Scientist: The target is a PASTA domain-containing protein from Chitinophaga, with this sequence: MVRVYFNPDYTLASPMTNGEVKMENLQHIADVDASDLRTAFEICQNTDTPWTEQQEVNPEPAVAEGTRSIAPGDVLELDGEWYLVGANDFQKI

The starting minibinder is: QPPVPFILNYFKSIAEDVAHGFISKANARKQLDKAKKYAKPVSKDEIKAFYKDLSKKQQKLLAFVVVGEDVDEDEAVDAMEDIVNSQ

In silico complex, binder last:
Amino acid sequence: MVRVYFNPDYTLASPMTNGEVKMENLQHIADVDASDLRTAFEICQNTDTPWTEQQEVNPEPAVAEGTRSIAPGDVLELDGEWYLVGANDFQKI
Amino acid sequence: QPPVPFILNYFKSIAEDVAHGFISKANARKQLDKAKKYAKPVSKDEIKAFYKDLSKKQQKLLAFVVVGEDVDEDEAVDAMEDIVNSQ
């Protein structure tokens, strides 16, 4: 189970900046039934159908009808570990 | 099979976000401009293969986000290559 968080300052696109993520500003938007971060990230990408409508996704009510894709600068949590989504990979924070 | 390069999935997702109205075109361009700073280089052949695998709707939306107008496949692919490989 991967927990998915929007970062309102998500325009930070790289772990290489060491940009501080303001954890108090993160908003939980969904739980995703996946066992790894790459799979969860791919599930959270819009297609012709909003990603929040997929069977693997349990979205918060506020975003259930659709929202933007998870992007670099957003955050994923898996097994108590927190990860910043980067441009090419994930960085533990 | 190796996965599609991370930056190309990002282009696709941004185009879909604009199509759904979840983000503005201006926001989409801002995201692309920031992402290119950190993207790994991708060959033109990989970009072309990725673009051809998109639906016609997705191609049109992506071209509109990347170039700012309707363009043919060759122009859209060139613009994406410039973004990805601009360092």

Every structure and binding outcome here comes from a computed prediction, and none is measured.

What does the first step, S13D in the binder's first helix, do?

Colleague: It brings a large predicted loss. The binder's Ser13 hydrogen bonds to the target's Gln45, and with aspartate there is no reliable model of the complex. The site may have trouble accommodating extra size and a negative charge.

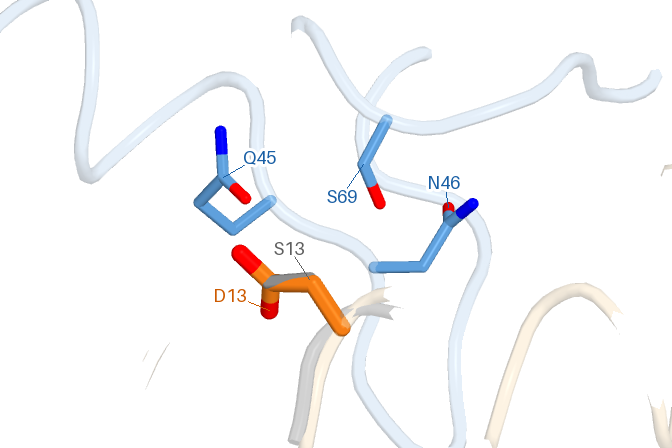
S13D overlaid on the earlier design's pose, with the old side chain gray, the new one orange and target Gln45, Asn46 and Ser69 blue. Only one of the repeated predictions is pictured each time, with dashes for its possible hydrogen bonds; a bond that most other predictions lack is treated as absent in the text.

Scientist: What about E16Y, one turn along that helix?

Colleague: That is predicted to be very harmful. The binder's Glu16 rests against target Asn46 and Thr47, close to the like charge of Asp48. Tyrosine would remove that repulsion, but the variant cannot be placed with confidence, so the cause is unclear.

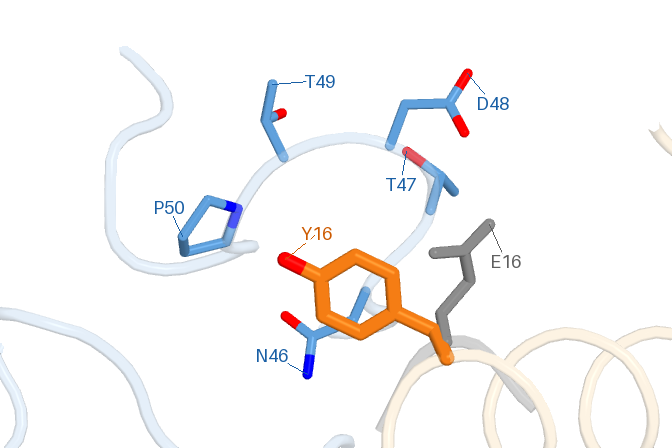
E16Y beside the target stretch from Asn46 to Pro50.

Scientist: And Y10V, also in the first helix?

Colleague: A predicted loss. The binder's Tyr10 covers target Ala71 and Pro72, whereas valine reaches only Pro72. Binder Tyr38 also leaves target Ala13. A short, branched side chain probably covers this nonpolar patch less well than a ring.

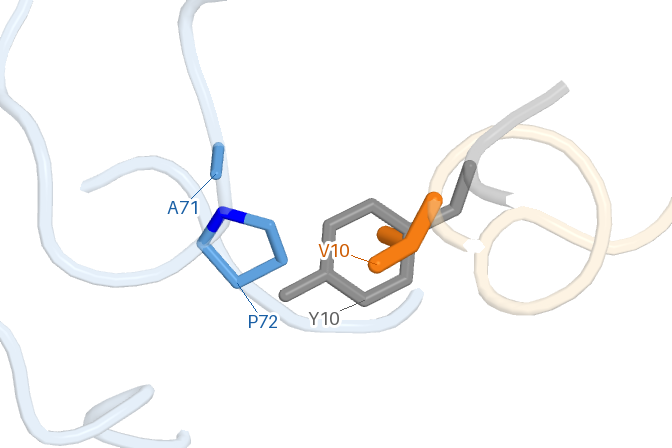
Y10V with target Ala71 and Pro72.

Scientist: The next step pairs F6L in the first helix with I23M in the following loop.

Colleague: Together they are predicted to be harmless, but bring no gain, so the starting design stays. Binder Leu6 keeps phenylalanine's contacts with target Arg38, Phe41 and Asn88, and trades Ala87 for Asp89 and Phe90. Binder Met23 settles against target Arg68, which isoleucine only grazes. New contacts do not always improve a design.

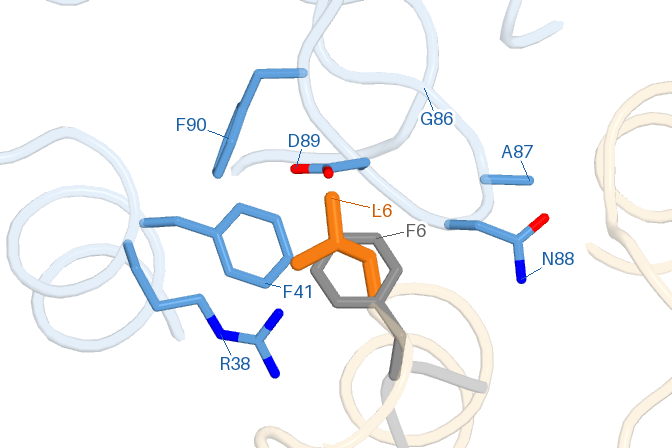
F6L among target Arg38, Phe41 and Gly86 to Phe90.

Scientist: How does F6I fare on its own?

Colleague: It gives a predicted gain and becomes the best design so far. Binder Ile6 gives up target Arg38 and reaches Asp89 and Phe90 while keeping Phe41, Ala87 and Asn88. The backbones of binder Val4 and Lys40 gain hydrogen bonds to target Arg38 and Asn88, respectively, and binder Gln31 meets target Thr11. Both bonds also appear in the previous step, so isoleucine's fit may be what matters.

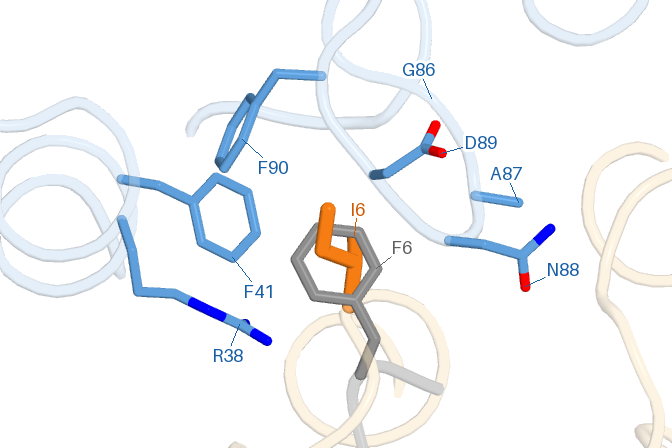
F6I with target Arg38, Phe41 and Gly86 to Phe90.

Scientist: What happens when S13E is added to that design?

Colleague: The predicted loss is large. No dependable arrangement of the complex emerges once glutamate replaces the serine that bonds to target Gln45. Both acids fare badly here, which suggests that a longer reach does not make a negative charge acceptable.

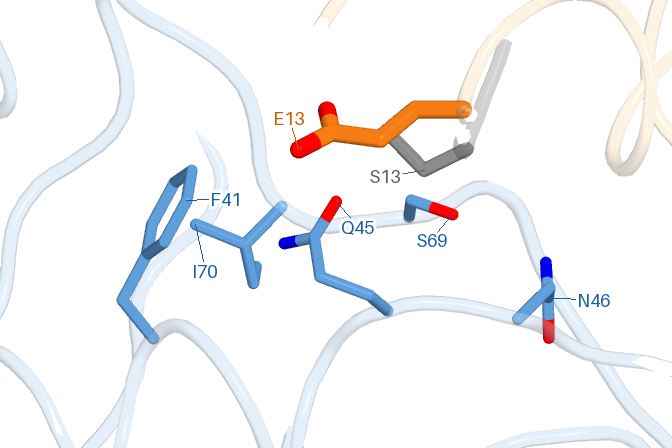
S13E near target Phe41, Gln45, Asn46 and Ser69.

Scientist: And P3G, in the binder's opening loop, together with Y10H?

Colleague: A large predicted gain, and both are carried forward. Binder Pro3 only brushes target Arg38, and glycine has no lasting contact. Binder His10 covers target Ala71 and Pro72 as tyrosine does. Elsewhere, binder Lys34 gains a hydrogen bond to the backbone of target Tyr10 and contact with Ala13, and binder Ile23 meets target Arg68, though a few contacts go, including the bond from binder Lys40 to target Asn88. A smaller ring or a more flexible loop may let the binder settle differently, but neither mutation can take the credit alone.

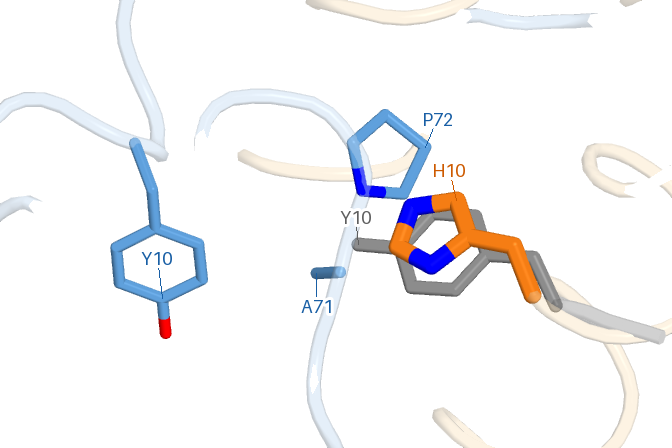
The binder's Y10H with the target's Tyr10, Ala71 and Pro72.

Scientist: What comes of I6M with K57R, in the fourth helix?

Colleague: The pair is predicted to be helpful and joins the best design so far. Binder Met6 lies against target Arg38, Phe41 and Asn88 to Phe90, dropping isoleucine's contact with Ala87. The backbones of binder Met6 and Ile7 gain hydrogen bonds to target Asn88. At binder position 57, a salt bridge to target Asp48 becomes simple packing. Flexible methionine may help the backbone approach, although the two mutations are not separated.

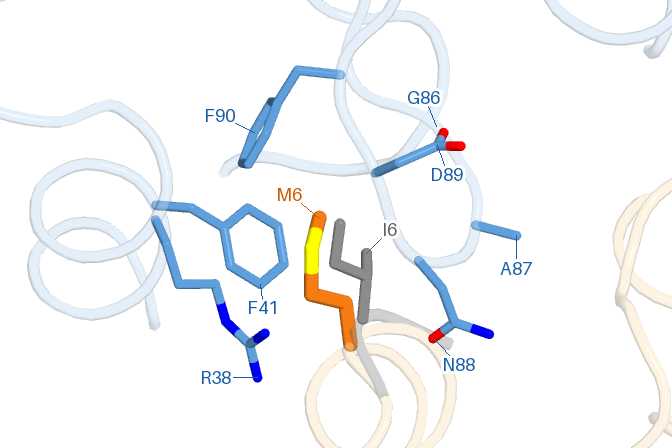
I6M amid target Arg38, Phe41 and Gly86 to Phe90.

Scientist: How about Q31R, in the second helix?

Colleague: It is predicted to be very harmful. Binder Gln31 leans on target Tyr10, while arginine only skims target Arg68 and Ala71. Binder Asn27 loses its hydrogen bond to that tyrosine, and both new backbone bonds to target Asn88 disappear. The longer, charged side chain may shift the binder, and fresh contacts with target Phe41 and Glu42 do not compensate.

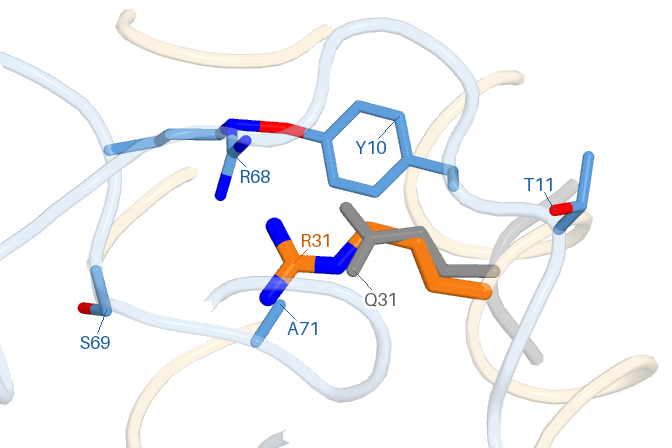
Q31R with target Tyr10, Thr11, Arg68 and Ala71.

Scientist: What does S13A do?

Colleague: It gives a predicted loss. Alanine touches target Gln45 but lacks the hydroxyl to bond with it. Binder His10 picks up a hydrogen bond to that glutamine, while binder Lys34 loses target Leu12 and Ala13. Taken with the larger losses for the acids, this suggests the site prefers a small, neutral hydrogen bonding group.

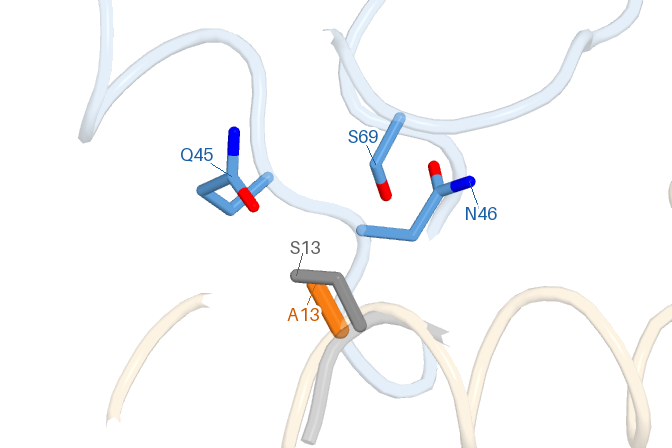
S13A beside target Gln45, Asn46 and Ser69.

Scientist: And D17E in the first helix, with A39Q in a loop?

Colleague: A large predicted loss, with no trustworthy placement of the binder. Its Asp17 hydrogen bonds to target Asn46 and to both side chain and backbone of Ser69, whereas its Ala39 hardly reaches target Ala87. An extra methylene could spoil the geometry of those bonds, though A39Q may contribute.

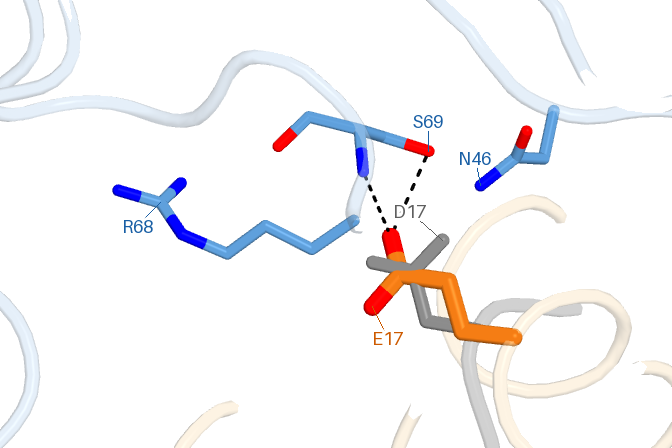
D17E with target Asn46, Arg68 and Ser69.

Scientist: What about I7V, early in the first helix?

Colleague: That is predicted to be harmful. Valine keeps isoleucine's backbone bond to target Ala87, but binder positions 6 and 7 both lose their bonds to target Asn88. Since these are backbone contacts, the larger side chain may act indirectly, by holding the helix in position.

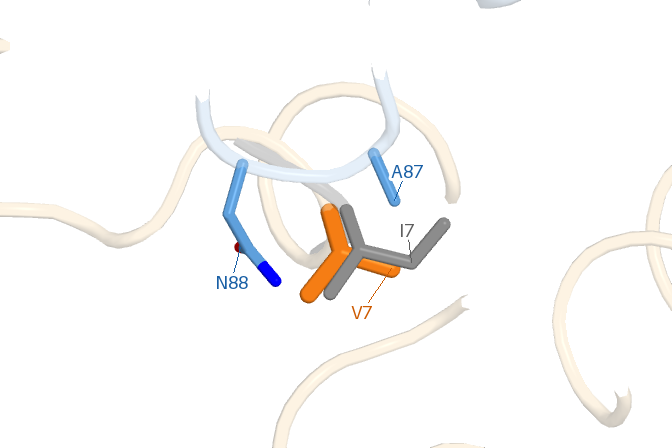
I7V next to target Ala87 and Asn88.

Scientist: Suppose G3P restores the proline, alongside N27E in the second helix?

Colleague: The result is a predicted loss. Binder Pro3 again just grazes target Arg38. Binder Asn27 hydrogen bonds to target Tyr10, while glutamate finds no stable partner. Either the missing bond or the stiffer loop could be responsible.

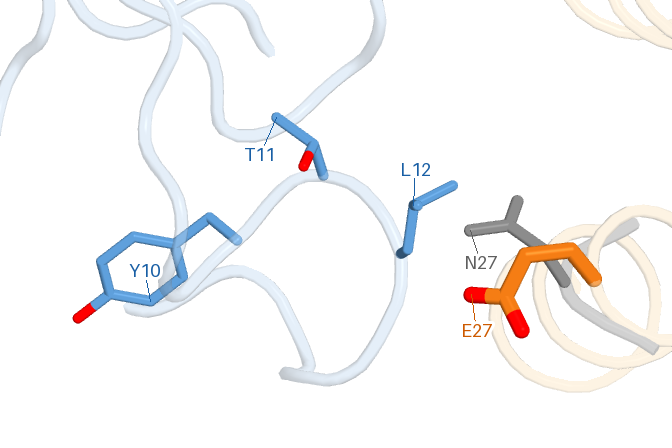
N27E near target Tyr10, Thr11 and Leu12.

Scientist: How do M6E and N9L, both in the first helix, turn out?

Colleague: They bring a large predicted loss. Binder Glu6 forms a salt bridge with target Arg38 but abandons Phe41, Asp89 and Phe90. Leucine cannot make the hydrogen bond from binder Asn9 to target Glu42, and binder Ile7 loses its backbone bonds to the target. A charge pair seems a poor exchange for that packing and bonding.

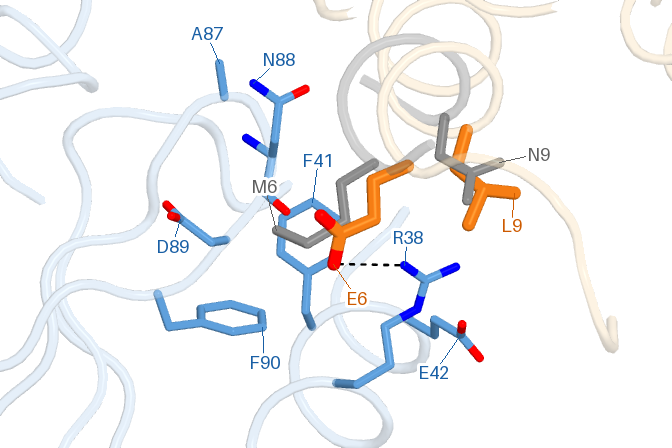
M6E and N9L with target Arg38, Phe41, Glu42 and Ala87 to Phe90.

Scientist: What if I7V and D17E are combined?

Colleague: They are predicted to be very harmful. The complex is too uncertain to show what becomes of the bonds to target Asn46, Ser69, Ala87 and Asn88. I7V alone costs less, and both variants containing D17E lack a reliable structure, which points to the length of binder Asp17 as important.

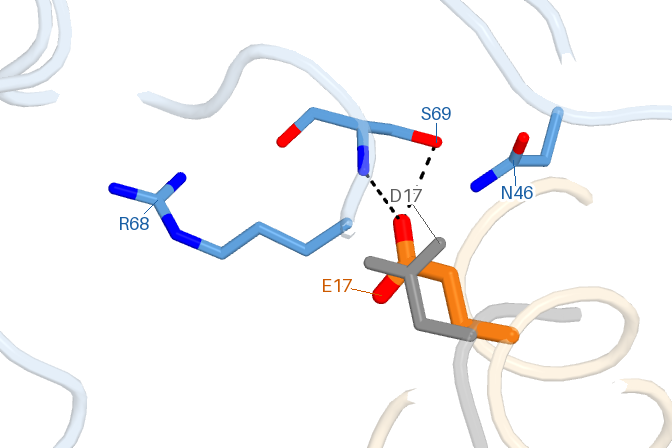
D17E beside target Asn46, Arg68 and Ser69.

Scientist: And H20F, late in the first helix, with K40F in a loop?

Colleague: A predicted loss. Binder Phe20 keeps histidine's packing along the target loop from Asn46 to Pro50, but cannot hydrogen bond to the backbone of Thr47. Binder Phe40 touches target Asn88 in place of lysine's salt bridge to Asp89. Each mutation removes a polar interaction, and either could account for the loss.

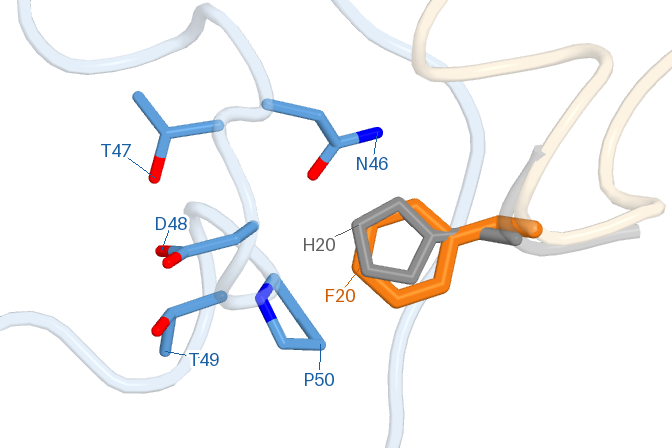
H20F against the target loop from Asn46 to Pro50.

Scientist: What is the effect of M6Q with E16T?

Colleague: The predicted loss is large. Binder Gln6 bonds to the target backbone at Gly86 and Asp89, but no longer packs against Arg38, Asp89 or Phe90. Binder Thr16 retains glutamate's contacts with target Asn46 and Thr47. That casts suspicion on a polar side chain at binder position 6, without isolating it.

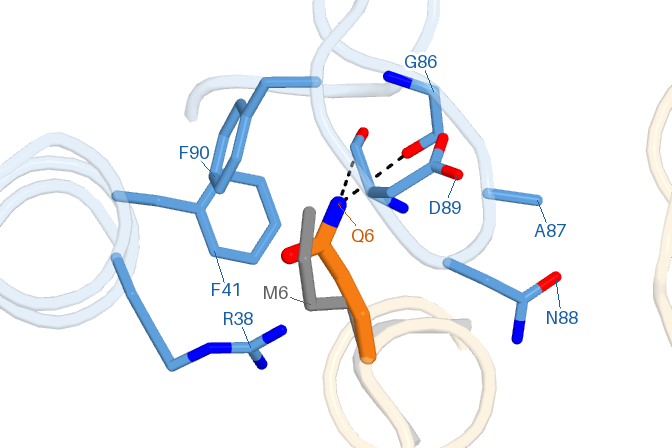
M6Q among target Arg38, Phe41 and Gly86 to Phe90.

Scientist: How about D17S, together with K34Q in the second helix?

Colleague: This step is predicted to be very harmful. Binder Ser17 still bonds to target Asn46 and Ser69, but loses the bond to the Ser69 backbone and the packing against Arg68 and Ser69. Binder Gln34 bonds to the target backbone at Thr11 and Ala13 instead of Tyr10 and Pro72, and stops packing against Leu12 and Ala13. Both replacements are shorter and uncharged, so reach or charge may be lacking.

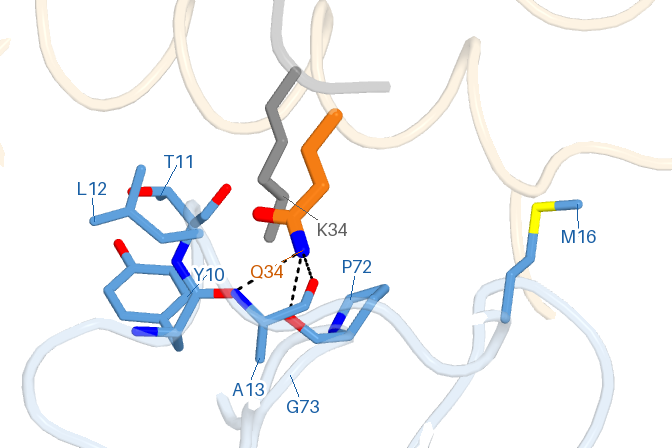
K34Q with target Tyr10 to Ala13, Met16 and Pro72.

Scientist: And E16M with F22L, in the loop after the first helix?

Colleague: They give a predicted loss. Binder Met16 keeps the contacts with target Asn46 and Thr47. Binder Phe22 spans two target loops, touching Asn46 and Pro50 in one and Gly66 to Arg68 in the other, while leucine holds only Thr67 and Arg68. The backbone bonds to target Asn88 also go. Losing the broad ring is the likelier cause, though methionine may share in it.

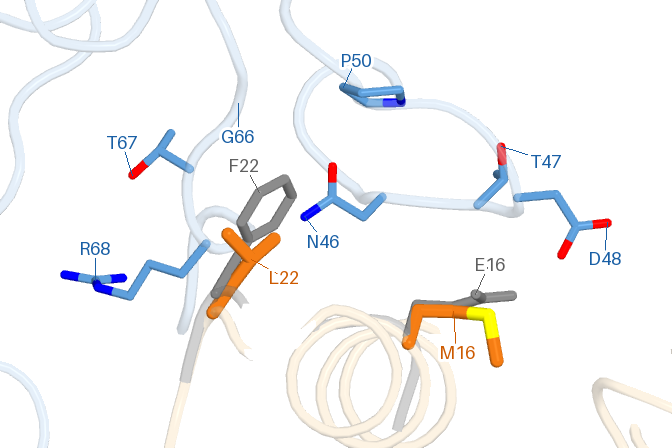
F22L and E16M with target Asn46, Thr47, Pro50 and Gly66 to Arg68.

Scientist: Which design is best overall?

Colleague: The one carrying P3G, F6M, Y10H and K57R relative to the start. It shows a large predicted gain, and its interface is modelled with confidence.

Its sequence is: QPGVPMILNHFKSIAEDVAHGFISKANARKQLDKAKKYAKPVSKDEIKAFYKDLSKRQQKLLAFVVVGEDVDEDEAVDAMEDIVNSQ

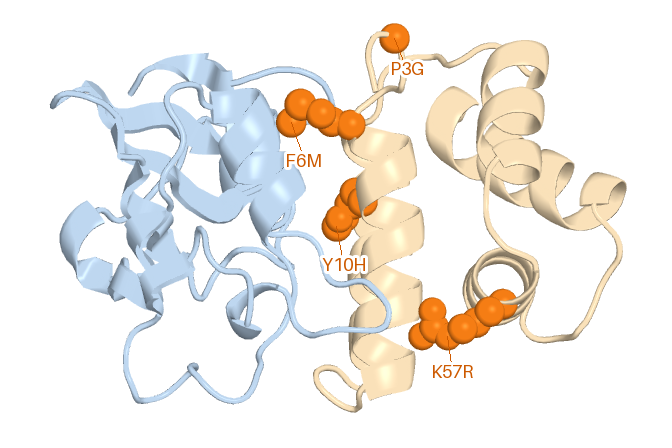
The final complex, with the target pale blue, the binder pale orange and side chains that differ from the start as orange spheres.

Scientist: So what does this target want from a binder?

Colleague: The predictions favor an interface carried by the binder's first helix and the loop after it. Binder position 6 suits a hydrophobic side chain, such as methionine or isoleucine, against target Phe41 and Phe90, with the backbone of binder Ile7 bonding to target Ala87 and Asn88. Position 10 suits a ring over target Ala71 and Pro72. The polar center appears to need an exact fit, with binder Ser13 for target Gln45 and binder Asp17 for target Asn46 and Ser69.

On the weaker evidence of paired mutations, the predictions also favor a ring that can hydrogen bond at binder position 20, a broad aromatic at 22, and lysine at 34 to reach the target backbone. They argue against acids at 13, glutamate at 17, tyrosine at 16, valine at 7 or 10, arginine at 31 and, probably, polar side chains at 6.